# A nanobody against a YlxR domain protein

The target was a YlxR domain-containing protein from Eubacteriales.

Target sequence: MRSCIGCGAKKPKKELIRIVREPDGSIHPDASGRSNGRGAYLCRDIACLQRCRKTNGLNRAFREQVTSSVYAALEKEFTELNDGPCESD

Starting nanobody, numbered sequentially along the chain: QVQLVESGGGSVQAGGSLRLSCAASGVTAKILKMGWFRQAPGKQREFVAAILSATGSTYYADSVKGRFTITRDNAKNTMYLQMDSLKPEDTAVYYCNAVTKKRRFETRDYWGQGTQVTVSS

Predicted starting complex, target first:
């Protein structure tokens, strides 16, 4: 069980998406959940990412300045995970 | 179904350069990320580099940072790894990886067959 940094809900990791900070400073979703970097969890809902953005949730989680452009990039990646073509089989 | 074909491997002397290519075919689902892993004999497969589809962002293992550069040619659906300042410890089989969208927030990995890179001192 992990807490969503957007809404605070506790959920199994399967119901969340991990946001990882790589050693080189890049921040992105980790759909596999097996990265060794520092991680934070969000519900699989863009509203939770948007709430996290408004409250500087990733800034606190990673103890660093997380710019608006990083949050915007994460929103694009959430959209790709949520929408678009997937396996039909 | 997705097929990944690596090319560009070979033998070079230490300090030399190689450029690996990975061509993706049979892609019907969104590719979310492409990357490179490597495996030396008797060792576990290790991460080398990756590039994210949505943003073009790249990231690298510490051991190759500053020496290797990953790029993607969207028109050719091909990814490249430029390897400069090669060292004997870079010797390994290099595997192309693609991460595709299986379902909403679920992913699937595809792997190439690998290409050998040998760096002699």

Every structure and binding verdict here came from computation, not experiment.

## CDR3 and the CDR2 contact at position 54

The first mutant swapped binder Arg103 to Asp and Thr107 to Phe. Arg103 had grazed target Leu81 and Cys86, and Thr107 had rested on target Ala31. My read of the prediction was a probable loss in affinity. No reliable pose emerged, and neither the charge reversal nor the added bulk could be blamed alone.

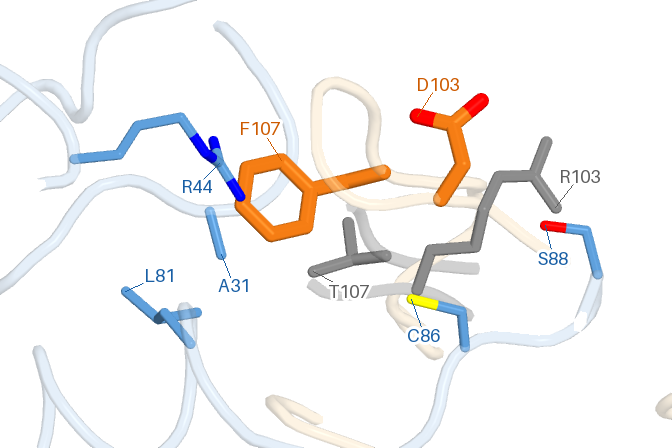
Arg103 to Asp and Thr107 to Phe near target Ala31, Leu81 and Cys86, with old side chains gray, new ones orange and target residues blue. Throughout, dashed lines are the polar contacts of just the one model drawn; the discussion ignores those that don't recur across predictions.

Next came Arg108 to Gly, at a binder residue salt-bridged to target Glu87. Predicted binding trailed that of the running best, still the starting design. The mutant could not be placed with confidence. Glycine removes the side chain and loosens the backbone, either of which might have unsettled CDR3.

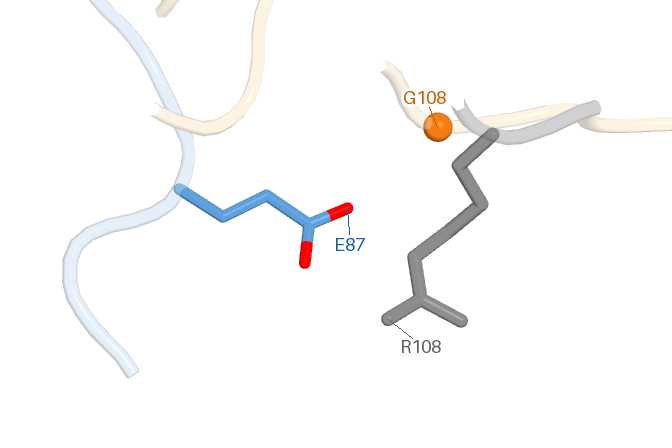
Arg108 to Gly, laid onto the earlier pose, beside target Glu87.

Binder Ala54, which sat against target Glu77 and Glu80, was swapped to Tyr. If this swap was made, binding was expected to be poorer. The pose became uncertain, perhaps because a ring could not fit so close to the target helix.

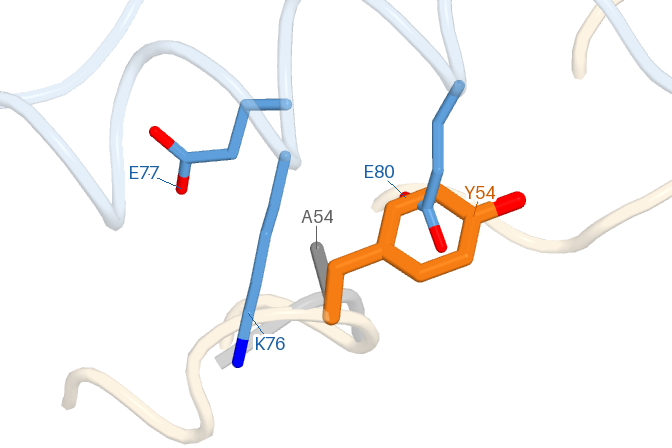
Ala54 to Tyr, laid onto the earlier pose, with target Lys76, Glu77 and Glu80.

Binder Val99, with no consistent target contact, was then swapped to Asp. With Asp introduced, predicted affinity rose, and this mutant became the running best. Asp99 formed a salt bridge with target Arg34, plausibly supplying a useful countercharge. Binder Ser53, Thr55 and Thr100 also gained hydrogen bonds to target glutamates, while Lys102 loosened from target Glu87.

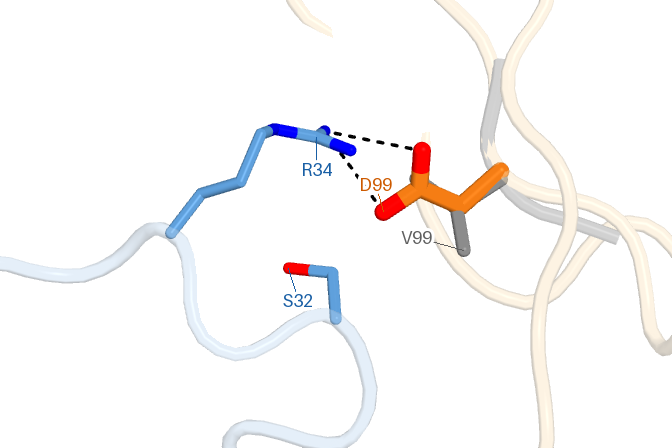
Val99 to Asp with target Ser32 and Arg34.

The following mutant changed binder Lys102, now only brushing target Cys86 and Glu87, to Arg. Modelled binding stayed level, and Lys was kept. Arg was just as peripheral, which probably explained the tie. Binder Arg108 lost its salt bridge at no evident cost.

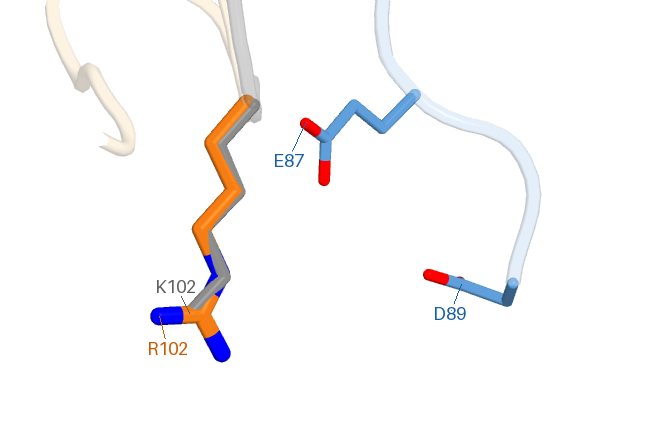
Lys102 to Arg near target Glu87 and Asp89.

## Around target Glu80, Arg44 and His28

Binder Leu32 to His was paired with Asp109 to Glu. Leu32 had leaned on target Glu80, and Asp109 had formed a salt bridge with target Arg34. My read here was a probable gain in predicted affinity, and both swaps entered the running best. His32 hydrogen-bonded to Glu80 and lay against target Leu81, while Glu109 kept the bridge and nestled closer to Arg34. A polar ring plausibly suited that mixed acidic and greasy patch, but the credit could not be divided.

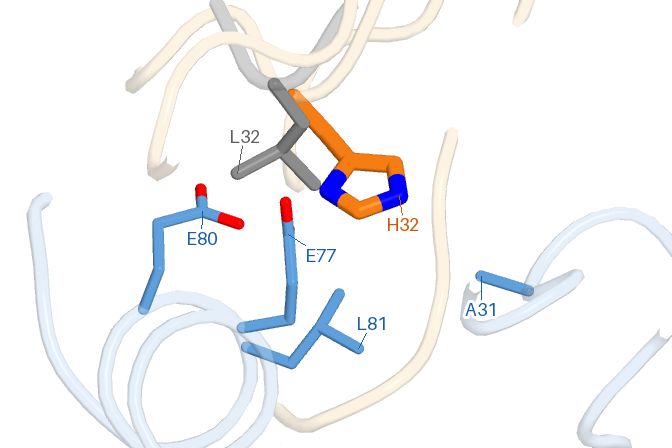
Leu32 to His with target Ala31, Glu77, Glu80 and Leu81.

Binder Glu106, salt-bridged to target Arg44, was swapped to Tyr. Predicted binding fell far behind that of the running best. No dependable pose remained, suggesting that the charge pair helped to anchor CDR3.

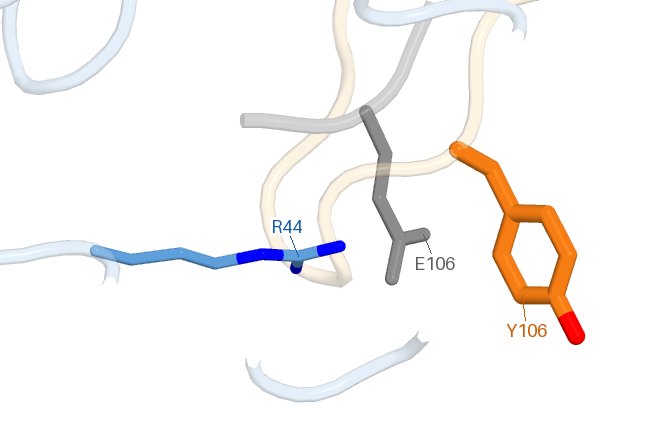
Glu106 to Tyr, laid onto the earlier pose, with target Arg44.

Binder Tyr59, which lay against target Glu22 and His28, was swapped to Trp. With that swap alone, binding was likely to be much poorer. The model gave no trustworthy placement, so contacts offered no explanation. The larger ring may have fitted badly in this particular background.

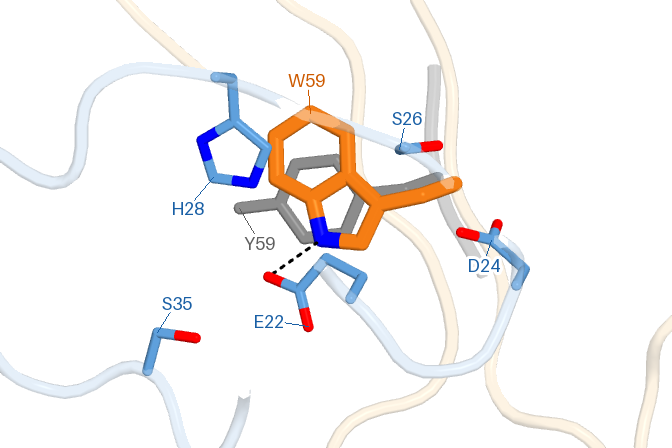
Tyr59 to Trp near target Glu22, Ser26 and His28.

## The target's tail and the helix before it

Binder Thr100, by now without a lasting target contact, was swapped to Ile. With Ile introduced, computed affinity rose sharply, giving a new running best. Ile100 settled against target Glu87, probably covering the nonpolar stretch of its side chain. Binder Lys30 gained a salt bridge to target Glu80, and the Ala54 backbone a hydrogen bond to it. Binder Arg108 lost its bridge to Glu87, so that charge pair appeared dispensable.

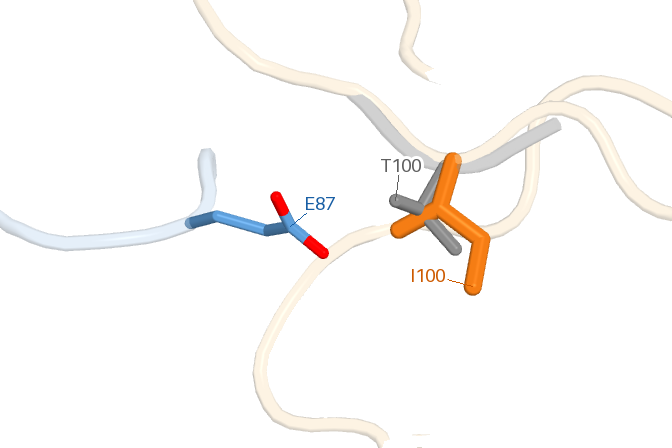
Thr100 to Ile beside target Glu87.

That same Ile100, resting on target Glu87, was next swapped to Leu. Modelled binding dropped, so Ile stayed. Leu made no stable contact, and binder Ala29 and Lys30 lost some packing. Since these side chains are isomers, shape probably mattered: Ile branches nearer the backbone.

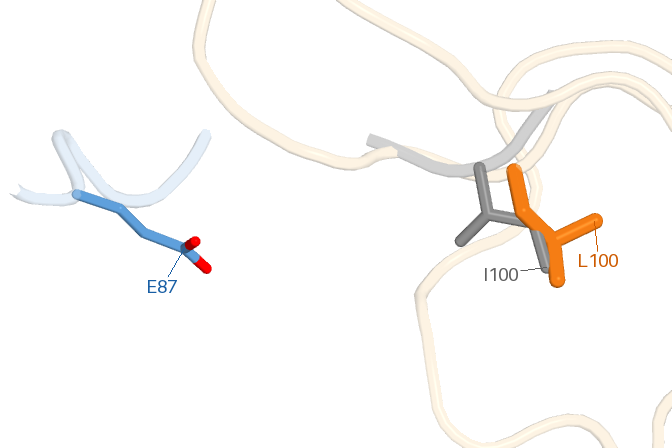
Ile100 to Leu beside target Glu87.

One mutant combined binder Thr55 to Ser with Tyr110 to Leu. Thr55 had touched target Ala73, Lys76 and Glu77, hydrogen-bonding to the last, and Tyr110 had hydrogen-bonded to target Glu87. I read the prediction as probably no real difference, and neither swap was kept. Ser55 retained its hydroxyl's bond to Glu77 and added one from its backbone. Leu110 lost touch with the target, while binder Arg108 regained Glu87, so gains and losses may have cancelled.

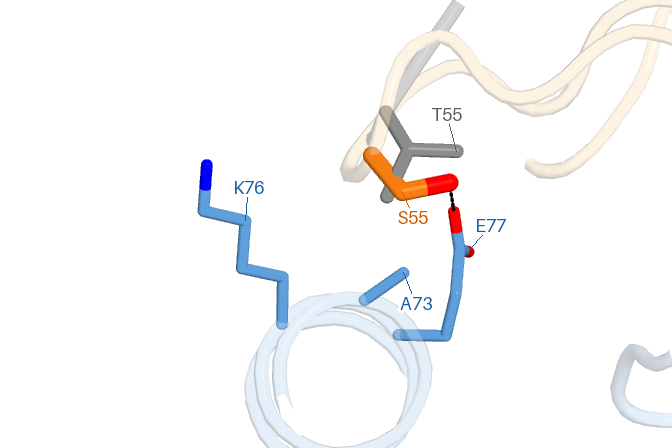
Thr55 to Ser with target Ala73, Lys76 and Glu77.

Binder Lys30 was then swapped to His. Lys had formed a salt bridge with target Glu80 and a backbone hydrogen bond with target Pro85. The mutant's predicted binding trailed that of the running best. His30 kept the backbone bond but not the bridge, and binder His32 and Ala54 lost their hydrogen bonds to Glu80. That wider disturbance may have mattered more than the bridge itself.

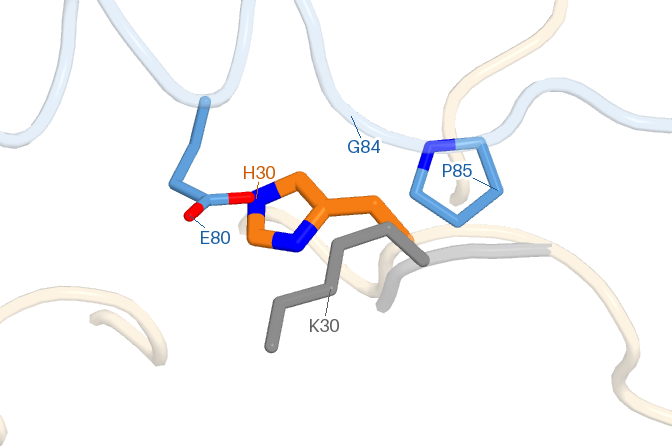
Lys30 to His with target Glu80, Gly84 and Pro85.

## Across the three binding loops

The next mutant carried binder Ala29 to Gly, Thr55 to Ser, Tyr59 to Trp and Glu109 to Asp. On the target, Ala29 had touched Cys86 and Glu87, Thr55 the helix around Glu77, Tyr59 Glu22 and His28, and Glu109 Arg34. If all four swaps were made, binding was expected to be better, and all joined the running best.

Trp59 hydrogen-bonded to Glu22 while still lying against His28, and Ser55 again bonded to Glu77 through side chain and backbone. Gly29 only skimmed the target's tail, but neighboring binder Thr28 gained a bond to the backbone of target Ser88. Asp109 let go of Arg34, and binder Lys30 lost its salt bridge. No single swap could claim the gain, and Trp59, so costly earlier, apparently depended on its surroundings.

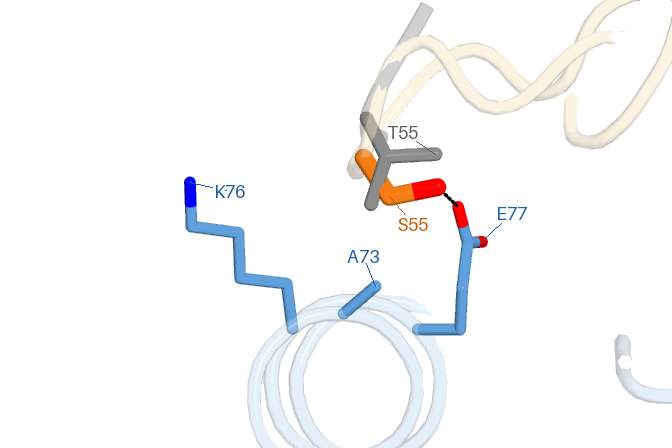
Thr55 to Ser in the combined mutant, with target Ala73, Lys76 and Glu77.

Binder His32, hydrogen-bonded to target Glu80 and touching target Leu81, was swapped to Asn. With Asn introduced, predicted affinity fell steeply. No convincing pose was found. Asn can donate hydrogen bonds but is smaller than His or the original Leu, so this position probably needed bulk too.

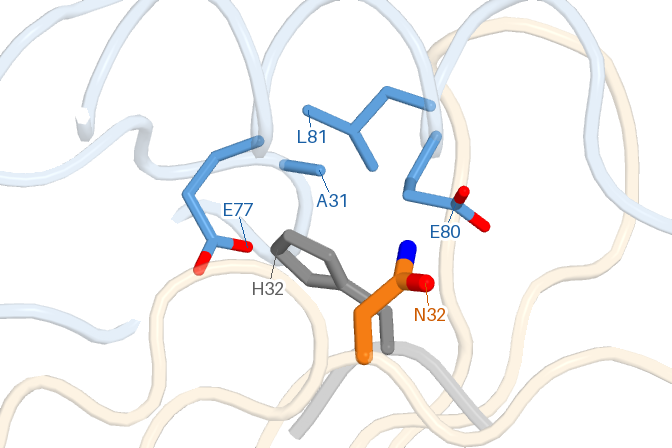
His32 to Asn with target Glu77, Glu80 and Leu81.

Another mutant combined binder Thr58 to Val, Arg104 to His, Phe105 to Asn and Thr107 to Asp. Both threonines had been marginal, near target Ser26 and Ala31 respectively. Arg104 had hydrogen-bonded to target Asn82 and the Arg44 backbone, and Phe105 had nestled among target Ile17, Arg44, Phe78, Leu81 and Asn82. Modelled binding dropped drastically, leaving no credible pose. Losing Phe105 from its largely hydrophobic pocket was a likely cause, though no mutant isolated it.

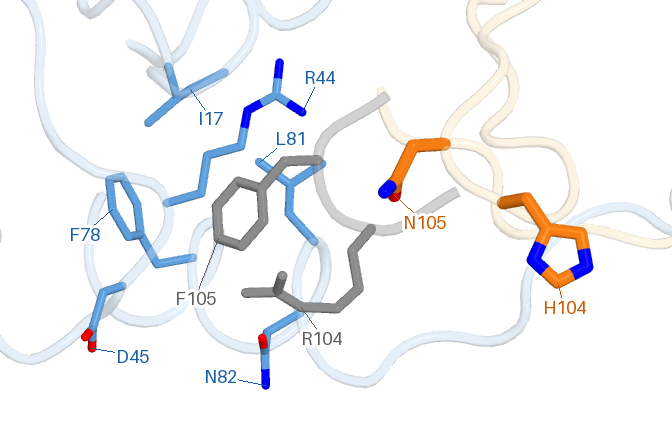
Arg104 to His and Phe105 to Asn, laid onto the earlier pose, with target Ile17, Arg44, Phe78, Leu81 and Asn82.

Binder Thr28, hydrogen-bonded to the side chain and backbone of target Ser88, was swapped to Ser. My read of the prediction was probably no real change, and Thr stayed. Ser made the same bonds, suggesting that the methyl group contributed little.

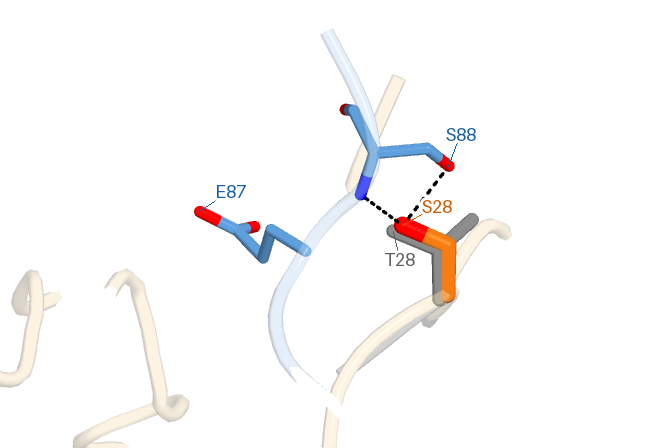
Thr28 to Ser with target Glu87 and Ser88.

Binder Leu52, lying against target His28 and Glu77, was swapped to Phe. Predicted binding fell short of the running best's. Phe touched the same residues, but binder Trp59 lost its hydrogen bond to target Glu22, perhaps nudged aside by the ring.

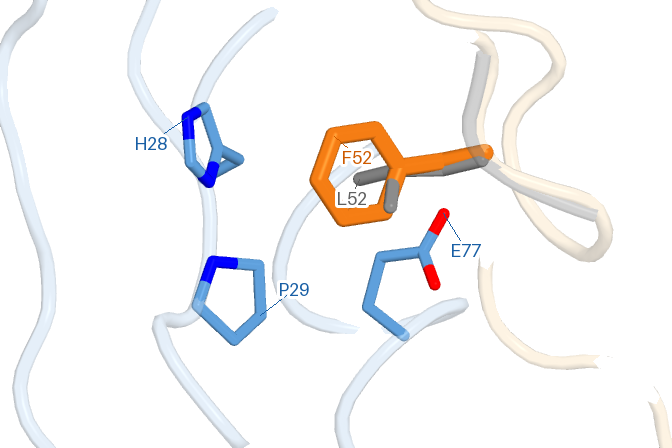
Leu52 to Phe with target His28, Pro29 and Glu77.

Binder Ile100, still against target Glu87, was swapped to His. With this swap, binding was likely to be far poorer. His found no regular partner, and binder Thr28 and Lys30 lost their bonds to the tail's backbone. As with Leu, the damage reached CDR1, suggesting that Ile helped hold the target's tail in place.

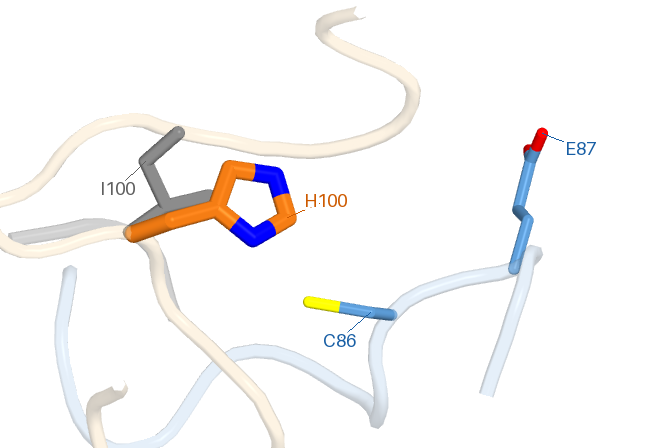
Ile100 to His near target Cys86 and Glu87.

## The whole interface

The overall best design differed from the start by Ala29 to Gly, Leu32 to His, Thr55 to Ser, Tyr59 to Trp, Val99 to Asp and Thr100 to Ile. It had a confidently modelled interface and was predicted to bind far better than the starting nanobody.

Final sequence: QVQLVESGGGSVQAGGSLRLSCAASGVTGKIHKMGWFRQAPGKQREFVAAILSASGSTWYADSVKGRFTITRDNAKNTMYLQMDSLKPEDTAVYYCNADIKKRRFETRDYWGQGTQVTVSS

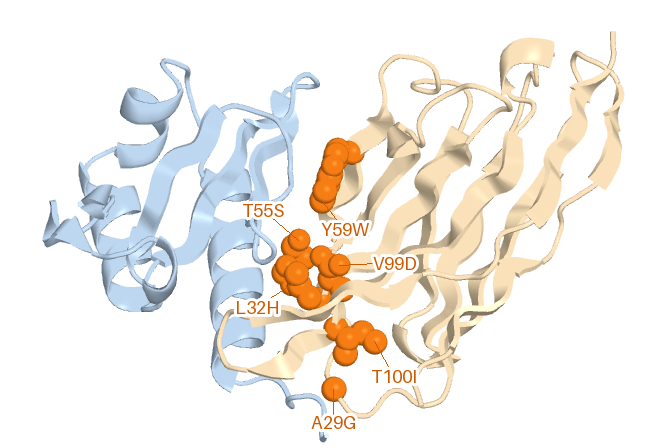
The final complex, with the target pale blue, the binder pale orange and side chains that differ from the start as orange spheres.

The predictions favored keeping the binder's CDR3 core: aromatic Phe105 by target Phe78 and Leu81, Arg104 bonded to target Asn82, acidic Glu106 facing target Arg44, and Lys101, never swapped, bonded to the backbone at the target helix's end. They preferred binder Ile100 against target Glu87, and Asp over Val at 99, although its bridge to target Arg34 did not persist.

Along the target's acidic helix, they favored binder Lys30, a sizeable hydrogen-bond donor such as His at 32, Leu at 52, a small residue at 54 and a hydroxyl at 55. A hydroxyl at binder position 28 suited target Ser88, and an aromatic at 59 suited target His28, though Trp helped or was tolerated only alongside other swaps.

The swaps to avoid, by these predictions, were rings at binder positions 52 and 54, His at 30, Asn at 32, Leu or His at 100, Tyr at 106 and Gly at 108.